Interviewer: What surface does the binder cover on its target, Immunity protein 35 from Streptomyces?

Designer: Two proline-rich loop segments and the start of a helix. Every structure and every effect we discuss comes from computer prediction rather than measurement.

Interviewer: The target's sequence, possibly one domain of the protein, is: MPPDTPTPPTTPEQALAIVRSRYAQPRLPDGTPAPLHVHEFDIGYLVYATLPPIADASGRPRPAAPGGSKVIVAKDTGETVAVPNYPVETAIALYRRQARQ

The starting design, a 77-residue minibinder, is: MSPELERRARRVFREVRDRALRIYERAGRTIPHHKMVMYALSAAEYELARRGLRVSPGDLERLKNEFAMDLLRRMAQ

Predicted structure:
Amino acid sequence: MPPDTPTPPTTPEQALAIVRSRYAQPRLPDGTPAPLHVHEFDIGYLVYATLPPIADASGRPRPAAPGGSKVIVAKDTGETVAVPNYPVETAIALYRRQARQ
Amino acid sequence: MSPELERRARRVFREVRDRALRIYERAGRTIPHHKMVMYALSAAEYELARRGLRVSPGDLERLKNEFAMDLLRRMAQ
Repeated sequence: MPPDTPTPPTTPEQALAIVRSRYAQPRLPDGTPAPLHVHEFDIGYLVYATLPPIADASGRPRPAAPGGSKVIVAKDTGETVAVPNYPVETAIALYRRQARQ
Repeated sequence: MSPELERRARRVFREVRDRALRIYERAGRTIPHHKMVMYALSAAEYELARRGLRVSPGDLERLKNEFAMDLLRRMAQ
């Protein structure tokens, strides 16, 4: 685990830059980078991609975003943590529990 | 969303939750929680589509968050 080298972010754009520097950006089916979204909350920024659904040959819809962890960037330290690709508020709620002692 | 649509959508989520919990229990509670939640969310969205229940993206996000938290709580006992 590398040390906490990034400057703590004060904007969504800074949080996005931190995530781009540390995590591979997911790809759309055509191979282009999937757009990243940033959801700001009181102690962090939640960064994630939205990928289009693709039905497989069986007709069953696939789960959301393959390999698609969401990433949270802490406002106070700039540290990043990958979290399971839960719905936004669920991911945040779990992060809050881990962040508090 | 209409009260009728909400009742039907919530029924789907409850049925999928109960099925997911049975799977989890039959596996001896050994399946990682995040895998159970992601599987169950996919199953719920599939079933909504299969029944023709068209829930707006905002309402769906709300229902998915409630469902994920409920399932996680139940798997944790």

How do they meet?

Designer: The binder's second helix lies against the target's Arg60, Pro61 and Pro84 through Pro87. Its third helix also touches that second loop and hydrogen-bonds to the target's helical Val88, Glu89 and Thr90.

Interviewer: The first candidate changes the binder's histidine 34 to serine and alanine 43 to isoleucine. If built, would it beat the starting design?

Designer: Most likely, yes. Ser34 keeps the histidine's contacts with the target's Pro84 and Tyr86 and adds a backbone hydrogen bond to Tyr86. Ile43 reaches the target's Pro61, which alanine did not, and a nonpolar side chain suits that ring. Either edit could be responsible, and both carry forward.

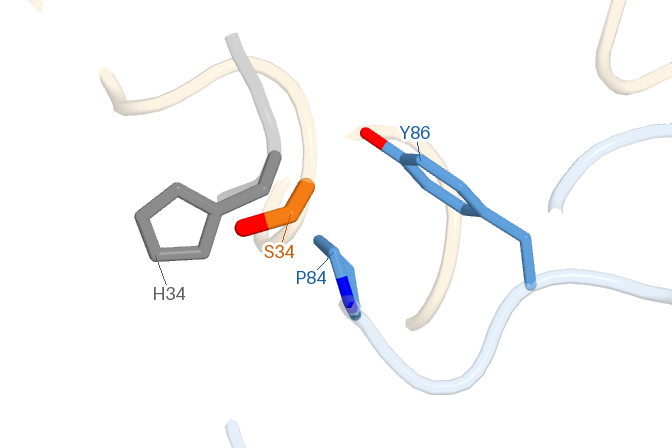
Histidine 34 to serine beside the target's Pro84 and Tyr86, with the old side chain gray, the new one orange and target residues blue. Each close-up shows one of several predicted models, with close polar atoms joined by dashes; only those that persist from model to model count as bonds in the text.

Interviewer: Would glutamate 61 to leucine, with alanine 68 to glutamine, strengthen the grip?

Designer: No, the predicted grip is far weaker, with no reliable placement of the binder. Leucine cannot replace Glu61's hydrogen bond to the target's Val88 backbone, and glutamine may be too large where Ala68 meets the target's Pro87 and Thr90.

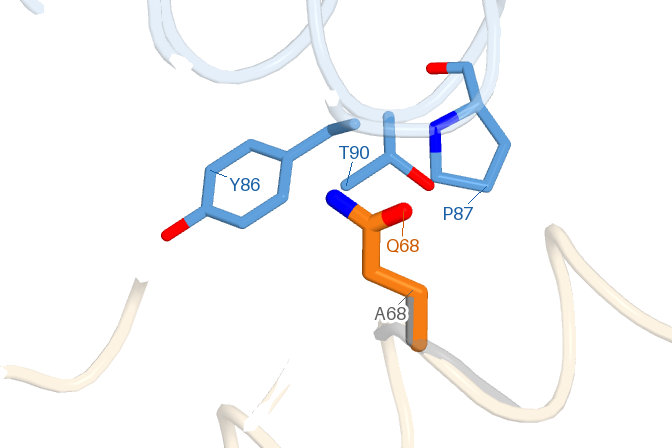
Alanine 68 to glutamine, overlaid on the earlier pose, near the target's Tyr86, Pro87 and Thr90.

Interviewer: Is a candidate with serine 34 to tyrosine and methionine 69 to asparagine predicted to bind less well than the best design so far?

Designer: Yes, much less well, and its position is uncertain. Tyrosine may crowd the target's Pro84 and Tyr86, while the shorter, polar asparagine may lose Met69's contact with the target's Thr90.

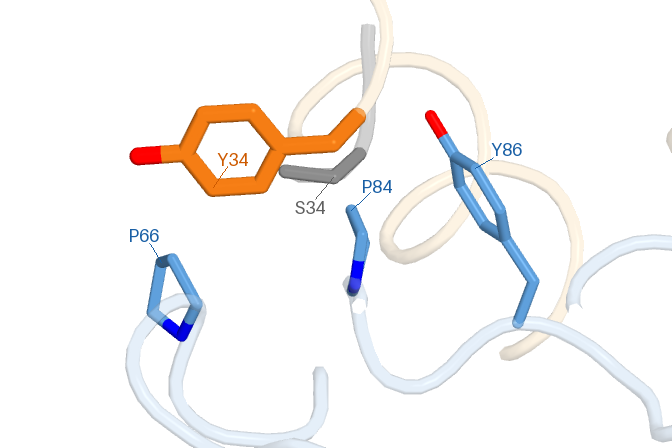
Serine 34 to tyrosine near the target's Pro66, Pro84 and Tyr86.

Interviewer: Are serine 34 to glutamine, glutamate 61 to leucine and leucine 72 to valine likely to strengthen binding?

Designer: No, they probably weaken it greatly, and no dependable pose emerges. Ser34 and Leu72 both touch the target's Tyr86, so two contacts with that ring are altered just as the bond to its Val88 is removed.

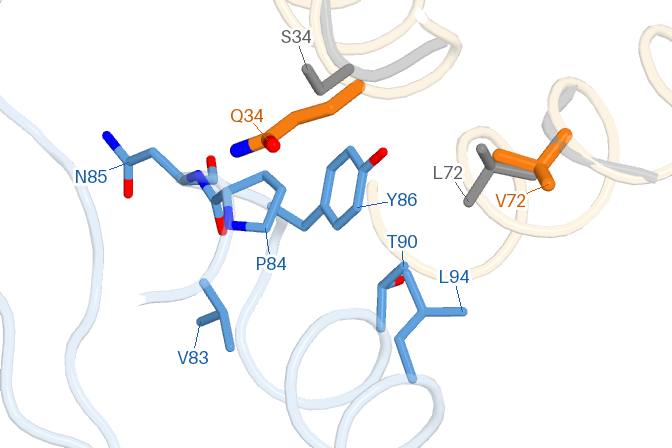
Serine 34 to glutamine and leucine 72 to valine, overlaid on the earlier pose, around the target's Pro84, Tyr86 and Thr90.

Interviewer: Suppose we built tyrosine 39 to leucine with isoleucine 43 to methionine. Would that beat the best design so far?

Designer: Probably not; it would fall far short. Tyr39 lies against the target's Arg62 and Pro63, and Ile43 against its Pro61, but neither replacement holds a contact. The binder shifts, gaining some contacts along the other loop while Ser34 leaves the target's Pro84 and Tyr86. Holding the first loop seems to help position the whole binder.

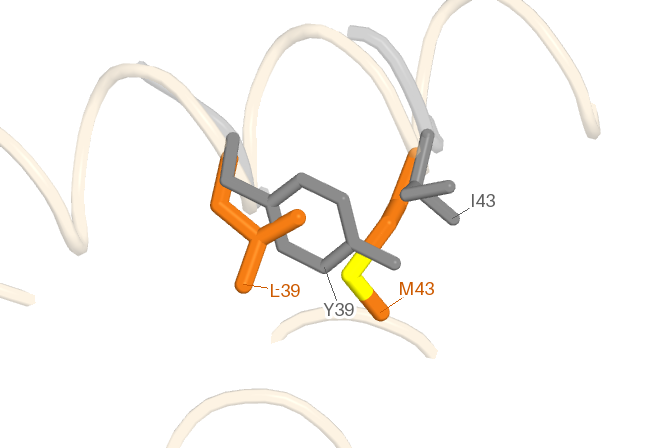
Tyrosine 39 to leucine and isoleucine 43 to methionine, with the old binder overlaid on the new pose and no target residue close enough to draw.

Interviewer: Would tyrosine 39 to glutamate, plus glutamate 61 to leucine, tighten the hold?

Designer: No, the modelled hold is far looser, with no settled arrangement. A negative charge near the target's Arg62 sounds attractive, but glutamate lacks tyrosine's broad face. The missing bond to the target's Val88 could equally be responsible.

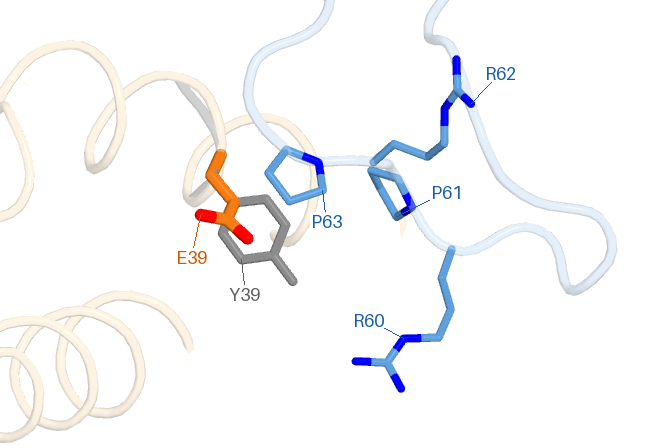
Tyrosine 39 to glutamate, overlaid on the earlier pose, beside the target's Arg60 through Pro63.

Interviewer: With serine 34 to histidine, isoleucine 43 to alanine and alanine 49 to arginine, is predicted binding poorer?

Designer: Yes, poorer. This undoes the first candidate, losing the backbone bond to the target's Tyr86 and the contact with its Pro61. Position 49 has no steady target contact with either residue, so the reversals are the likelier cause.

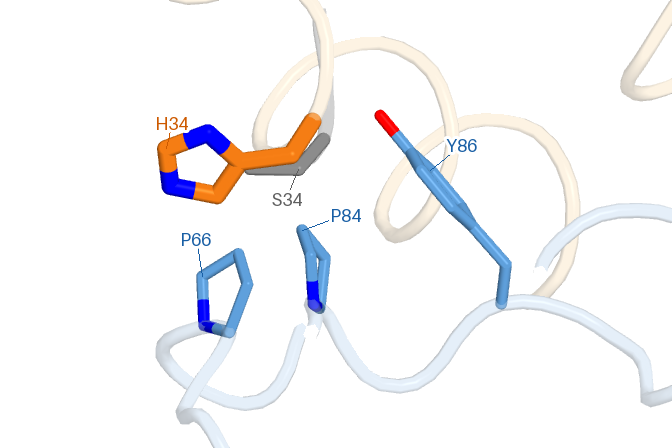
Serine 34 to histidine near the target's Pro66, Pro84 and Tyr86.

Interviewer: Is isoleucine 43 to methionine, with lysine 64 to glutamate, likely to improve binding?

Designer: No, it probably weakens it sharply, leaving the pose in doubt. Ile43 rests on the target's Pro61 and Lys64 on its Pro87, so both loops are affected. Glutamate reverses the charge and offers less hydrocarbon chain to lay against a proline.

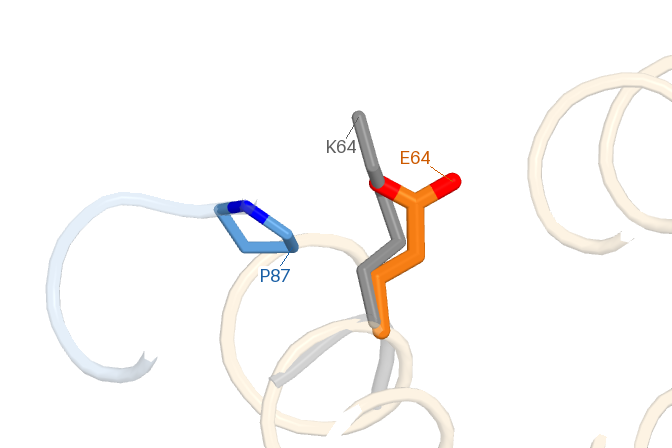
Lysine 64 to glutamate, overlaid on the earlier pose, beside the target's Pro87.

Interviewer: Would a candidate built with leucine 41 to tyrosine, glutamate 61 to aspartate and lysine 64 to arginine outdo the best design so far?

Designer: Probably not; it would trail badly, and it finds no convincing fit. Leu41 and Lys64 share the target's Pro87, where tyrosine may be too bulky. Aspartate keeps the charge but may be too short to reach the target's Val88.

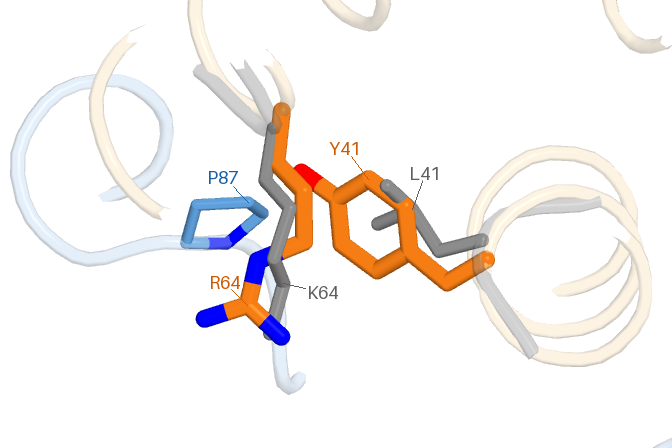
Lysine 64 to arginine and leucine 41 to tyrosine, overlaid on the earlier pose, around the target's Pro87.

Interviewer: Would methionine 38 to proline and glutamate 61 to phenylalanine strengthen the grip?

Designer: No, the computed grip weakens greatly, and the binder cannot be placed with confidence. Met38 touches the target's Asn85 and Tyr86 from a helix that proline could distort. Phenylalanine's side chain cannot hydrogen-bond to the target's Val88.

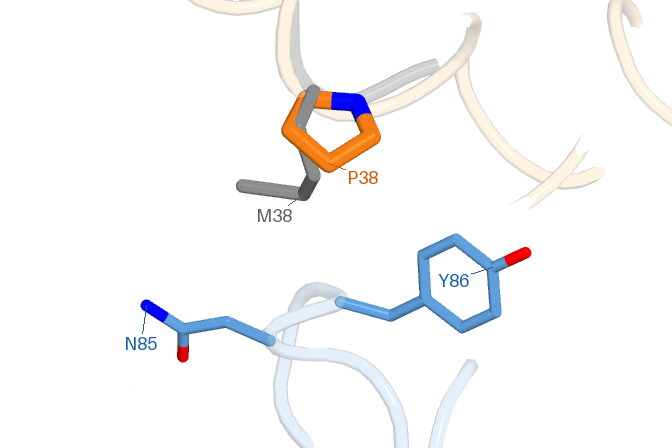
Methionine 38 to proline, overlaid on the earlier pose, near the target's Asn85 and Tyr86.

Interviewer: Is a candidate with methionine 38 to valine and serine 42 to glutamine expected to bind less well?

Designer: No, it is expected to bind better. Val38 keeps contact with the target's Asn85, though not its Tyr86. Gln42 retains serine's contact with the target's Pro61 and extends to its Pro53, while the binder's Ile43 now also touches the target's Arg60. Wider coverage there may explain the gain, although neither edit is isolated. Both carry forward.

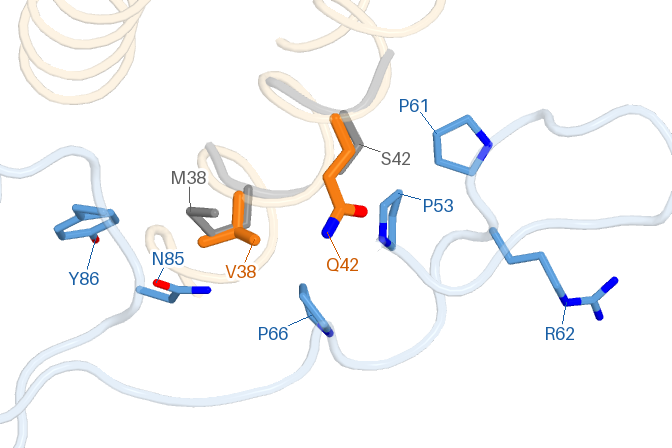
Methionine 38 to valine and serine 42 to glutamine near the target's Pro53, Pro61, Asn85 and Tyr86.

Interviewer: Are leucine 41 to phenylalanine, lysine 64 to leucine and asparagine 65 to arginine likely to help?

Designer: No, they probably hurt binding severely, and no trustworthy pose remains. All three original residues touch the target's Pro87. Asn65 also hydrogen-bonds to the target's Thr90 and the backbone of its Glu89, a close fit that a long arginine is unlikely to reproduce.

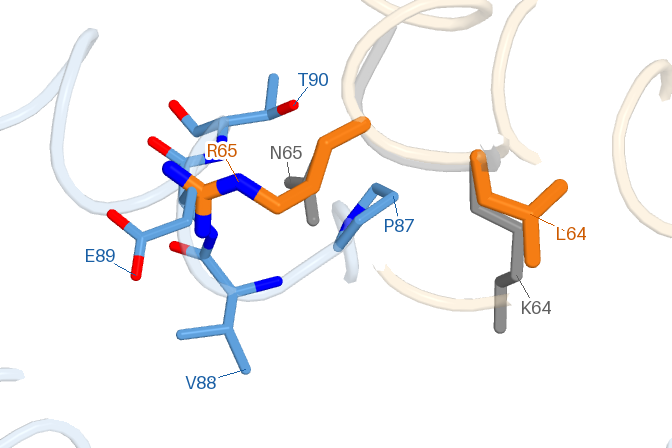
Asparagine 65 to arginine and lysine 64 to leucine, overlaid on the earlier pose, beside the target's Pro87 through Thr90.

Interviewer: If built, would glutamine 42 to valine, glutamate 61 to phenylalanine and methionine 69 to tyrosine beat the best design so far?

Designer: Probably not; it would fall well short, with its placement unresolved. Valine may not span the target's Pro53 and Pro61, phenylalanine forfeits the bond to its Val88, and tyrosine puts a rigid ring where flexible methionine meets its Thr90.

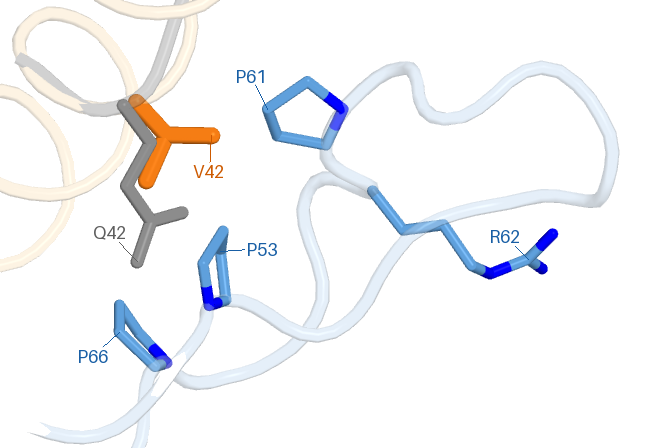
Glutamine 42 to valine, overlaid on the earlier pose, near the target's Pro53, Pro61 and Arg62.

Interviewer: Would valine 38 to leucine and alanine 68 to glycine firm up the grip?

Designer: No, the predicted grip is much weaker. Leu38 meets the target's Pro84 and Tyr86 instead of Asn85, while Gly68 loses the target's Pro87 and only grazes its Thr90. The binder shifts: Ser34 moves to the target's Leu94, and His33 hydrogen-bonds to its Arg97. Those new contacts apparently cannot compensate. Glycine may both leave a gap and loosen the helix.

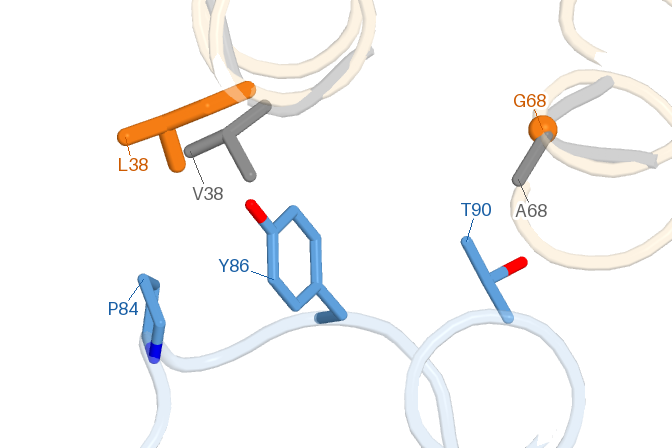
Valine 38 to leucine and alanine 68 to glycine, with the old binder overlaid on the new pose, near the target's Pro84, Tyr86 and Thr90.

Interviewer: Does tyrosine 39 to methionine, with glutamate 47 to aspartate, lower predicted binding?

Designer: Yes, it does. In the best design so far, Tyr39 covers the target's Pro61 through Pro63 and hydrogen-bonds to the Pro61 backbone, while Glu47 forms a salt bridge with the target's Arg60. Neither replacement keeps steady contact, and the binder's Ile43 and Tyr46 lose contacts with that loop too.

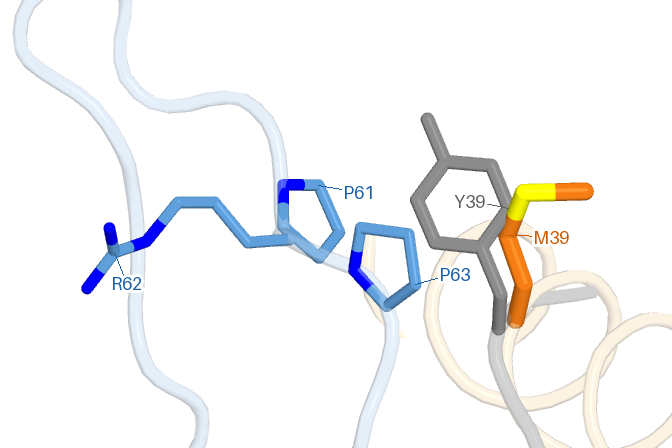
Tyrosine 39 to methionine beside the target's Pro61, Arg62 and Pro63.

Interviewer: Are tyrosine 46 to phenylalanine and glutamate 61 to glutamine likely to strengthen binding?

Designer: No, they probably weaken it greatly, and the pose becomes unreliable. Tyr46, lying on the target's Gly59 through Pro61, loses only a hydroxyl. Glutamine could still hydrogen-bond, but glutamate's charge may suit the target's Val88 backbone better, since the start of a helix carries a partial positive charge.

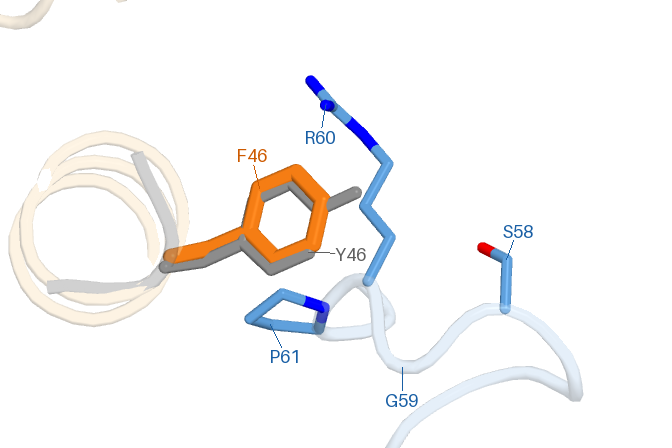
Tyrosine 46 to phenylalanine, overlaid on the earlier pose, beside the target's Ser58 through Pro61.

Interviewer: Would a candidate built with glutamate 47 to histidine, lysine 64 to arginine and methionine 75 to leucine beat the best design so far?

Designer: Most likely, yes, though the contacts do not explain why. His47 gives up the salt bridge and only brushes the target's Arg60. Arg64 rests on the target's Pro87 as lysine did, and position 75 has no steady target contact either way. All three carry forward. In hindsight, the earlier setbacks involving positions 47 and 64 need not have come from losing that bridge or adding arginine.

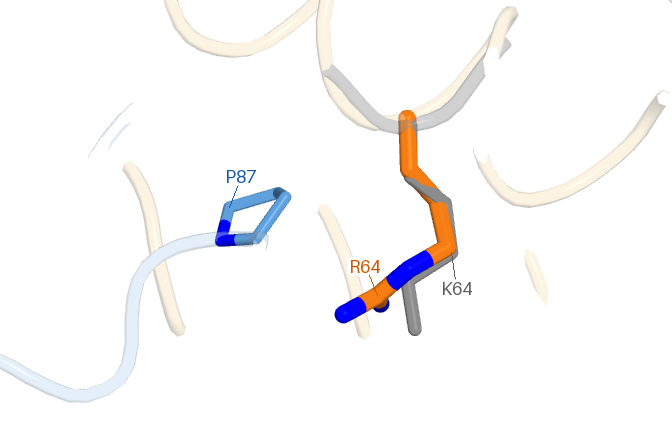
Lysine 64 to arginine beside the target's Pro87.

Interviewer: Which design is best overall?

Designer: That one, with a confidently modelled interface and far better predicted binding than the start. It carries Ser34, Val38, Gln42, Ile43, His47, Arg64 and Leu75, and its sequence is: MSPELERRARRVFREVRDRALRIYERAGRTIPHSKMVVYALQIAEYHLARRGLRVSPGDLERLRNEFAMDLLRRLAQ

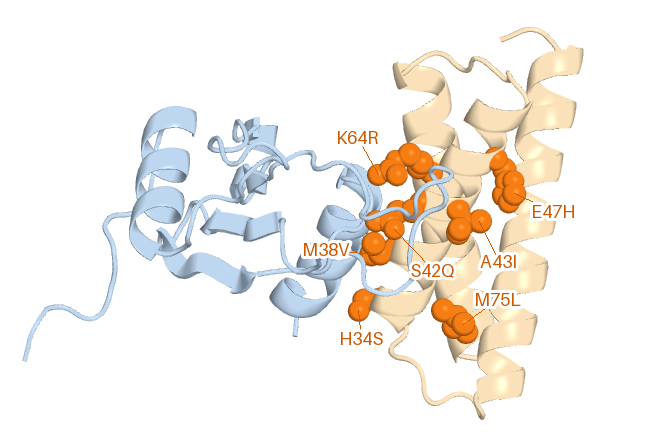
The final complex, with the target pale blue, the binder pale orange and side chains that differ from the start as orange spheres.

Interviewer: So what does this target want from a binder?

Designer: The predictions favor holding both loops and the helix start together, though the edits came in groups, so individual preferences are inferences. Around the target's Pro61, they favor tyrosines at binder positions 39 and 46, a branched nonpolar Ile43, and a Gln42 long enough to reach the target's Pro53.

Along the target's Pro84 through Pro87, they favor a small Ser34, nonpolar Val37, Val38, Leu41 and Leu72, and a long, positive side chain at 64. At the helix start, they favor Glu61 and Asn65 for hydrogen bonds, with compact Ala68 and flexible Met69 against the target's Thr90.

They argue against aromatic bulk at 34 or 41, proline or glycine in the contacting helices, and replacing Tyr39 or Glu61, since every candidate that replaced either falls behind. A salt bridge to the target's Arg60 appears dispensable.